Antibody binding to the Mlr4654 protein

The binder, an antibody Fv, covers a patch of strands and loops on the Mlr4654 protein from Hyphomicrobiales, where charged side chains lie among aromatic ones.

Target sequence: MPISYSLPAKRRAAAFIVSAMAGLFAGQALADDVTFIMKNSHENAVEVELYSQDRKHVWPGGNEVYYLDDGDSKQIKLSCQQGETICYGAWVSGDKQTYWGTGPNNKDSCEDCCYTCEGGETEEINLVE

Starting Fv: VH: QVQLVQSGAEVKKPGASVKVSCKGSGYTLTRGAMHWVRQAPGQRLEWIGEIKHVWDITKYNQKFKGRVTLTVDISASTAYMELSSLRSEDTAVYYCARSPTWAFPGIWGQGTLVTVSS VL: DVVMTQSPLSLPVTPGEPASISCRSSQSLLRRDGNNRLNWYLQKPGQSPQLLIYGVSKRASGVPDRFSGSGSGTDFTLKISRVEAEDVGVYYCMQSFGYPRTFGQGTKVEIK

This is the structural model for those sequences.
Amino acid sequence: MPISYSLPAKRRAAAFIVSAMAGLFAGQALADDVTFIMKNSHENAVEVELYSQDRKHVWPGGNEVYYLDDGDSKQIKLSCQQGETICYGAWVSGDKQTYWGTGPNNKDSCEDCCYTCEGGETEEINLVE
Amino acid sequence: QVQLVQSGAEVKKPGASVKVSCKGSGYTLTRGAMHWVRQAPGQRLEWIGEIKHVWDITKYNQKFKGRVTLTVDISASTAYMELSSLRSEDTAVYYCARSPTWAFPGIWGQGTLVTVSS
Amino acid sequence: DVVMTQSPLSLPVTPGEPASISCRSSQSLLRRDGNNRLNWYLQKPGQSPQLLIYGVSKRASGVPDRFSGSGSGTDFTLKISRVEAEDVGVYYCMQSFGYPRTFGQGTKVEIK
């Protein structure tokens, strides 16, 4: 267990710093978030899902999608497990053969469509023709 | 250090099956895809298929569809490739390899020689 | 299936000199995300293949910067700016654009 102190002052709060980190090494998951910045620059509407690579989990889930009309931008904030790898899949509404990232249902592997759940925002992911 | 350690060489008769194992750390088996690739003597690398275990997604080279099965046993930290109805032209070194789609690029097992002879 | 064609198939080189390997695909490898799905591997004598370059030009971890990749669409090139003795082996291009994934024939680089 790494020691962690960061203080010239003695505080009761310092006594609790270590316990959360032990969970990551013992398989416990800590909550965190990540925000996907998505822009649809395609001429047709696009449907988006996000897929965990560490567990079988989909955002938004429930057979729903995030929907971006042509020209739309969305900030999609995900509640996730800290350190979790999350990849986007996007496709033209009504045409799953025209896709970006993993495509529908995490079907394809991609090198540049995945992000770590560690807070903050992605760069703008621009879905172009 | 992440490693993929494969089972040892096998000699099989035509018509038999072979099951090659590929053991890694548990974390290496749950992210991305595990690929299987073979190389017959003096020939190019040939992709057999891939498995994304977490998503129950498996893709096979159509050349092998019906004869090959890819599985993962998470509790044993081991991926498997089973090839049935073996022929002499299946003689090759069989490799497991992690997908290059993650921060763990290009990790390959040491290879498993499968020899099919009468 | 996407056919990958390499040239030359045999490339004897003098240490310290540059080397260049061409790879051509039977169809464009450019995906809608702007990335070409083309990768390079090296198989040194007696070893498993190792990833050198992915996404045309991105070096894998630990790969020296004397290796560089370029190209787009159907025509791709791997360059070694100054060949060293440890660079001998068979180089393969591989497409990850479609299924099945396919490799080129290989280019055997050896010291002359």

All structures here are models, and each effect on binding is calculated rather than measured. HC and LC mark the binder's heavy and light chains, numbered sequentially, and unprefixed contact partners belong to the target. Each variant is compared with the parent sequence, the best design so far.

1. Problem: LC R37 hydrogen-bonds to the target's S109 backbone and rests against C110. What does LC R37S do? Solution: It is predicted to be neutral and is not kept. Serine makes no lasting contact, and LC R31 loses its hydrogen bond to Y99, so these interactions seem dispensable here.

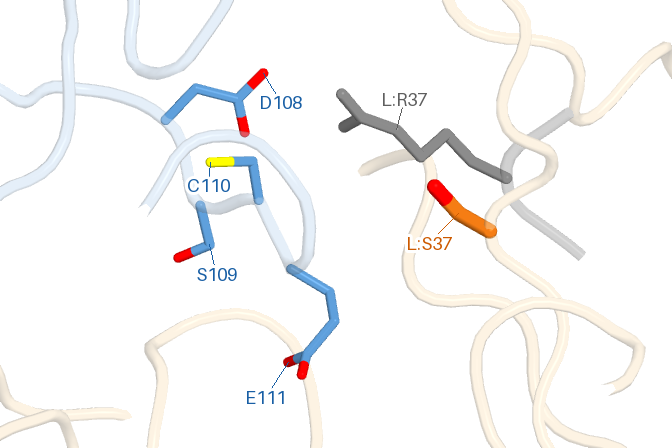
LC R37S near target D108 to E111, with the old side chain gray, the new orange and the target blue. In every panel, a dashed line is a polar contact in that particular model; the text counts only contacts that most of the models share.

2. Problem: HC V54 lies against target R55 and K56. How does HC V54Q fare? Solution: The variant is a poorer predicted binder. Its pose is uncertain, but a compact nonpolar side chain may suit this spot better.

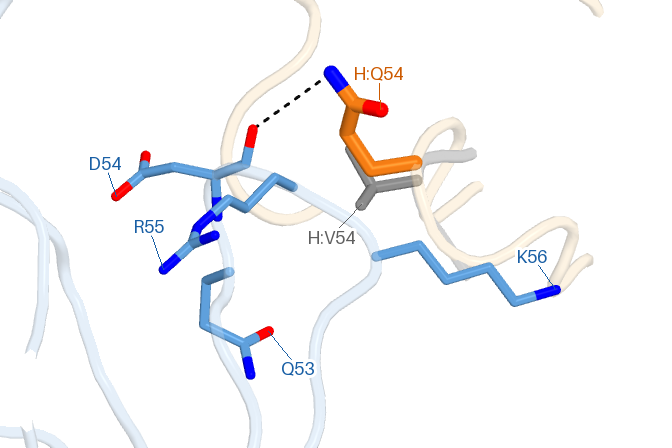
HC V54Q beside target Q53 to K56.

3. Problem: HC W55 nestles among target Y51, K56, H57, V58 and N106 and hydrogen-bonds to the S52 backbone, while framework LC Y54 has no stable contact. What follows from HC W55R with LC Y54N? Solution: The pair is predicted to be strongly deleterious. No reliable pose emerges. Lost aromatic packing is a plausible cause, though neither edit is tested alone.

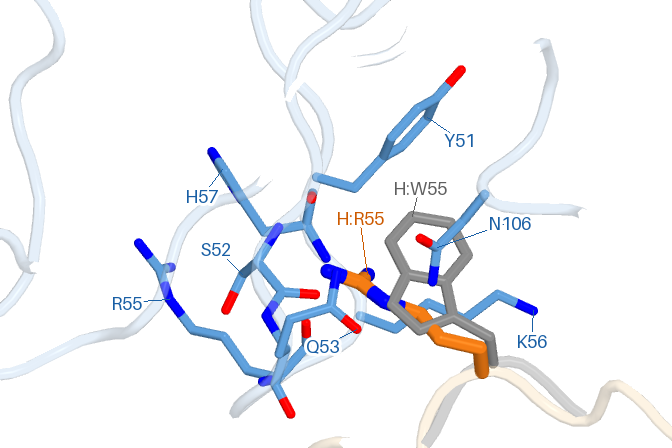
HC W55R, overlaid on the earlier pose, near target Y51, K56 and H57.

4. Problem: HC W55Y changes that same tryptophan, and HC T101V replaces a residue touching target S109, C110 and E111. How does this variant compare? Solution: It is far inferior by the score. It cannot be placed with confidence, so contacts do not explain the loss.

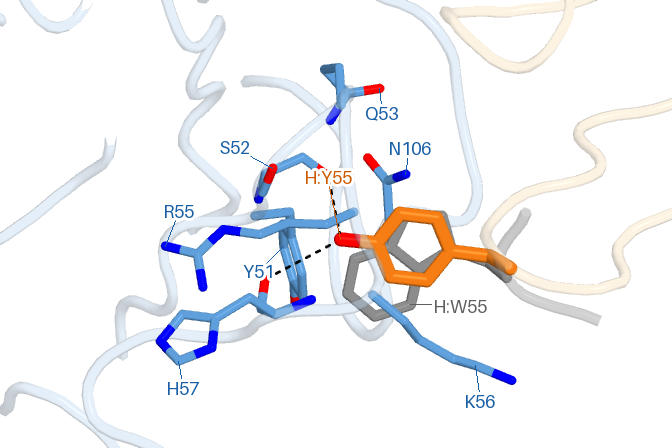
HC W55Y among target Y51, S52, H57 and N106.

5. Problem: HC Y27 grazes target D54, and LC R32 leans on T98 and W100. What do HC Y27W and LC R32K do together? Solution: They give a poorer predicted binder, leaving the parent sequence unchanged. The pose is doubtful, and either added bulk or lost arginine packing could be responsible.

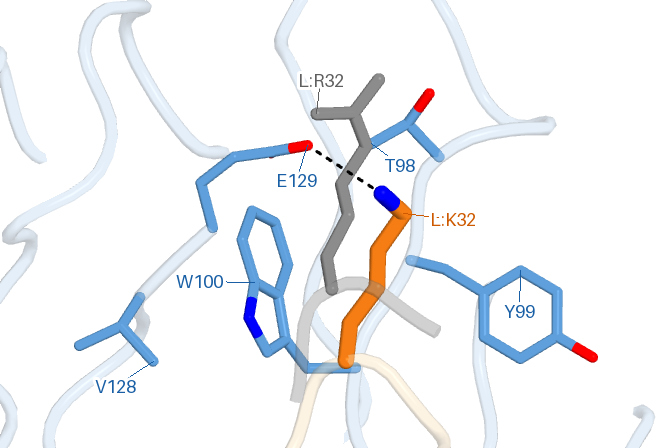
LC R32K near target T98, W100 and E129.

6. Problem: HC K52 hydrogen-bonds to the target backbone at N106 and D108, and HC T101 lies along S109 to E111. What comes of HC K52R with HC T101N? Solution: This is a better predicted binder, and both edits are kept. Arginine bonds to the N106 and K107 backbone, while asparagine only brushes C110 and E111. LC K58 loses its salt bridge to D112, which now lies near the like-charged LC D33. These contacts do not readily explain the gain.

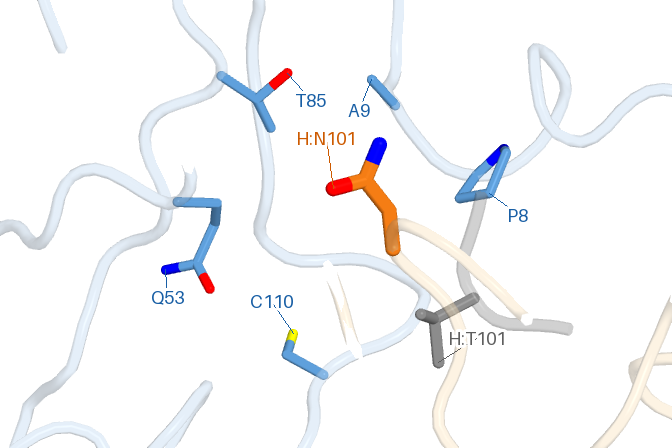
HC T101N near target T85 and C110, with the old binder overlaid on the new pose.

7. Problem: HC V54 now sits against target D54 and R55. What is the effect of HC V54G? Solution: It is predicted to be strongly deleterious, and the pose is unreliable. Glycine removes the side chain and may loosen the loop. Since glutamine also lost ground, valine's shape probably matters.

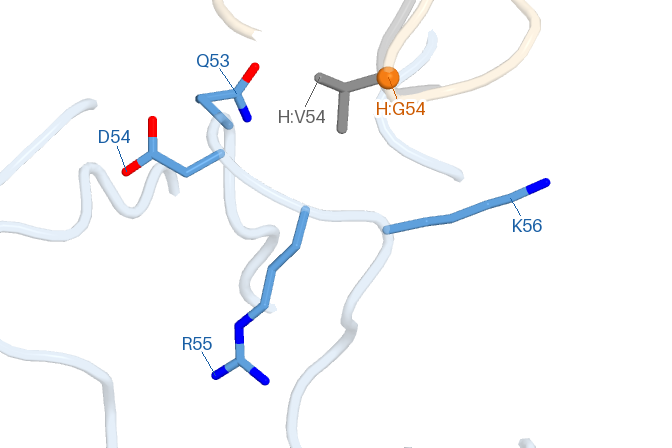
HC V54G beside target D54 and R55.

8. Problem: HC W55 retains its original contacts, and HC N101 skims target C110 and E111. How do HC W55Y and HC N101D fare? Solution: The variant is inferior by the score. Tyrosine touches Y51, S52, K56 and N106 and bonds to the S52 and H57 backbone, but packing against H57 and V58 disappears. Aspartate grazes T85 and E111. Reduced packing or repulsion from E111 could account for the result.

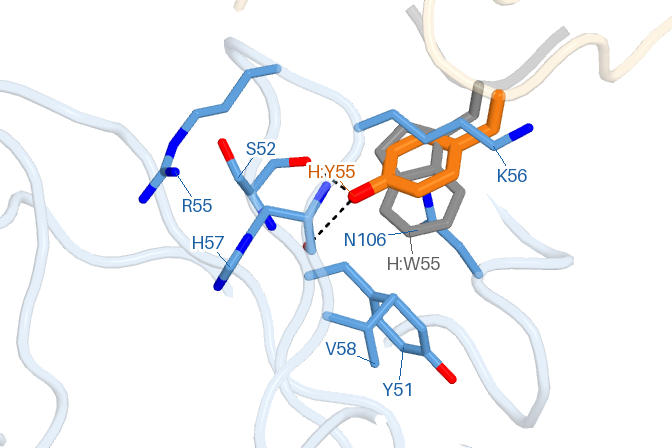
HC W55Y among target Y51, H57 and V58.

9. Problem: HC S99 lightly touches target Y5, and LC D33 lies near D112. What happens with HC S99F and LC D33N? Solution: The pair is predicted to be beneficial and joins the parent sequence. The pose shifts, LC N33 hydrogen-bonds to D112, and HC W102 gains a backbone hydrogen bond with E111. Relief of charge repulsion is a likely contributor, though the phenylalanine, which has no persistent target contact, may help indirectly.

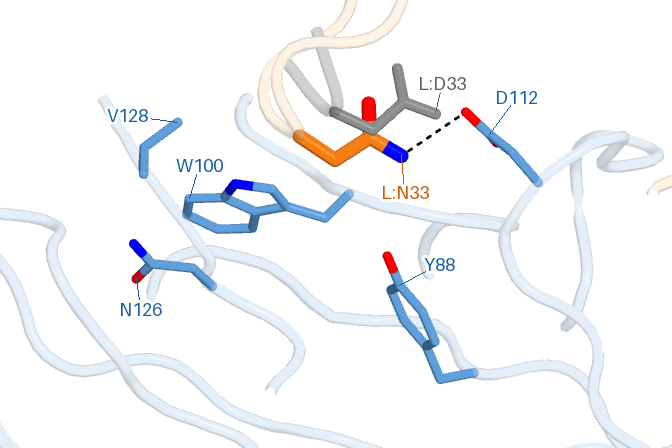
LC D33N near target W100 and D112.

10. Problem: Besides that backbone bond, HC W102 presses against target D112 and C114. What does HC W102A do? Solution: Predicted binding is about the same, and the parent sequence stands. Alanine only skims E111 and C114, while LC N33 gains a hydrogen bond to Y88. The large ring apparently adds little.

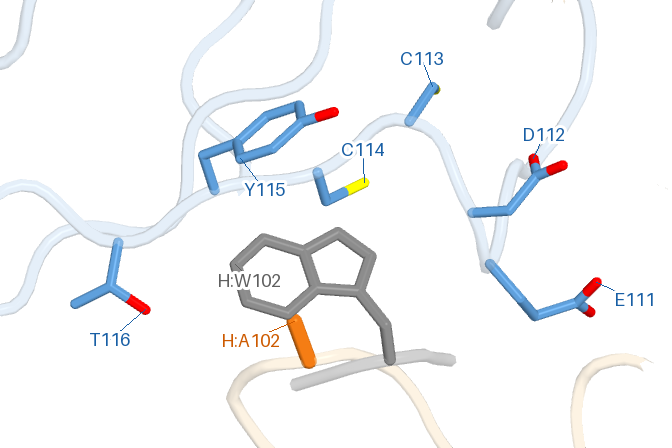
HC W102A beside target E111, D112 and C114.

11. Problem: HC T30 grazes target Q53, and HC R31 rests on D54. How does HC T30E with HC R31F compare? Solution: The pair is predicted to be neutral and is dropped. Both new residues make only glancing contact with Q53 and D54, suggesting a tolerant edge of the interface.

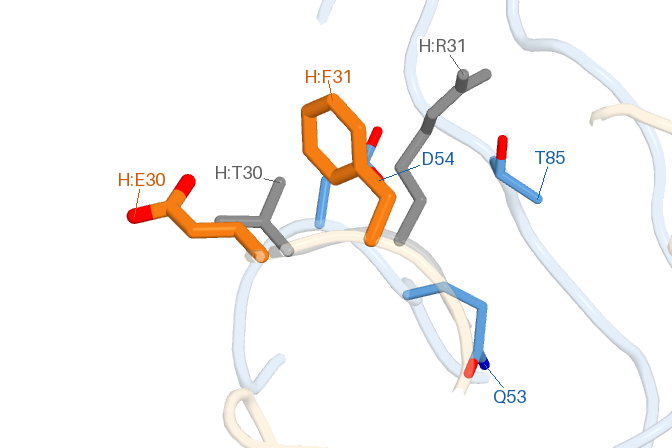
HC R31F and HC T30E near target Q53, D54 and T85.

12. Problem: HC W102 still contacts target E111, D112 and C114. What about HC W102K? Solution: The variant is far superior by the score and becomes the parent sequence. Lysine lies along D112 and Y115 and forms a salt bridge with E123, while HC N101 gains a hydrogen bond to the D112 backbone. Because alanine was neutral, the gain probably comes from lysine's charge and reach rather than removal of the ring.

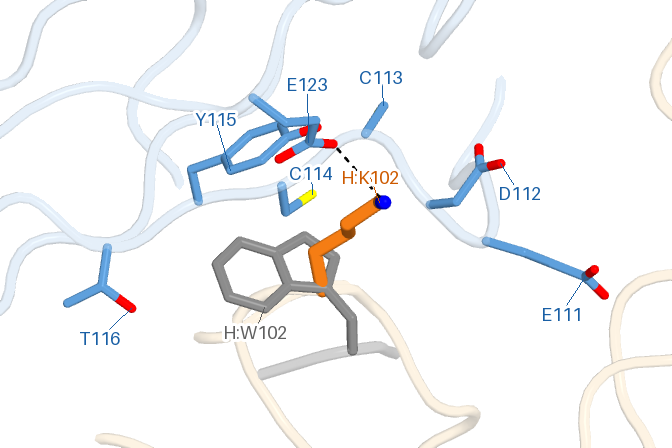
HC W102K near target D112, Y115 and E123.

13. Problem: HC W55 fits against target Y51 and K56 to V58, and LC F97 brushes D108. What results from HC W55Y with LC F97I? Solution: A far poorer predicted binder results. Tyrosine bonds to the S52 and H57 backbone but loses the packing against Y51, H57 and V58, and isoleucine makes no lasting contact. The smaller ring is the likelier cause, although the edits are not separated.

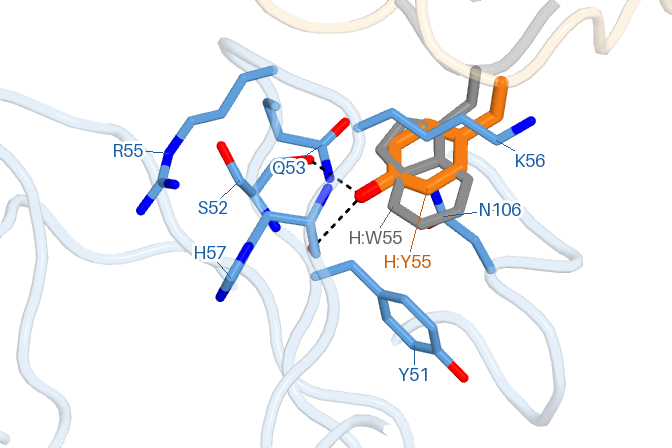
HC W55Y beside target Y51, S52, K56 and H57.

14. Problem: HC E50 hydrogen-bonds to target S109, and LC S96 to E111. What do HC E50G and LC S96G do? Solution: Together they are predicted to be strongly deleterious. Neither glycine keeps a stable contact, and HC N101 loses its bond to the D112 backbone. Missing hydrogen bonds or added flexibility may explain this, with each edit's share unknown.

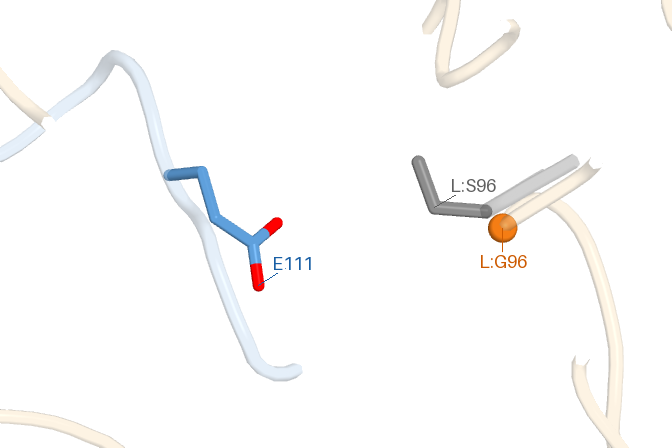
LC S96G beside target E111.

The best design is variant 12, a far better predicted binder than the start. It carries HC K52R, HC S99F, HC T101N, HC W102K and LC D33N.

Final Fv: VH: QVQLVQSGAEVKKPGASVKVSCKGSGYTLTRGAMHWVRQAPGQRLEWIGEIRHVWDITKYNQKFKGRVTLTVDISASTAYMELSSLRSEDTAVYYCARFPNKAFPGIWGQGTLVTVSS VL: DVVMTQSPLSLPVTPGEPASISCRSSQSLLRRNGNNRLNWYLQKPGQSPQLLIYGVSKRASGVPDRFSGSGSGTDFTLKISRVEAEDVGVYYCMQSFGYPRTFGQGTKVEIK

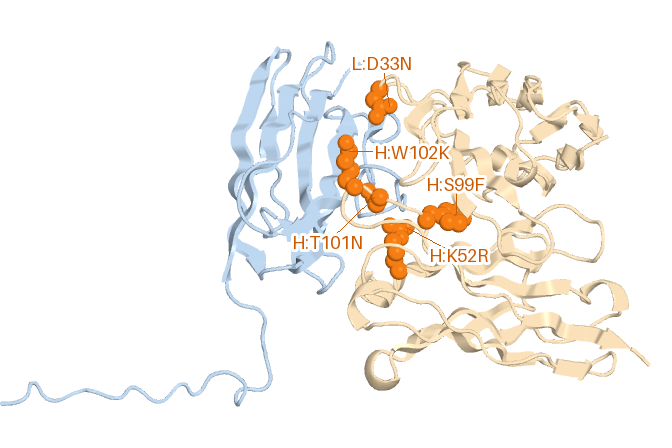
The final complex, with the target pale blue, the binder pale orange and side chains changed from the start as orange spheres.

For this target, the predictions favor compact HC V54 and large aromatic HC W55 against the stretch from Y51 to V58. Every replacement there lost ground, although HC W55 was never edited alone. They also favor positive side chains facing target acids, with HC K102 reaching E123, and LC R31 and LC R101 pairing with D108. Polar residues complete the modelled interface: HC R52 and HC N101 bond to the target backbone, HC E50 to S109 and LC S96 to E111. The predictions argue against glycine at these contacts and, more tentatively, against acids at LC 33 or HC 101, near target E111 and D112.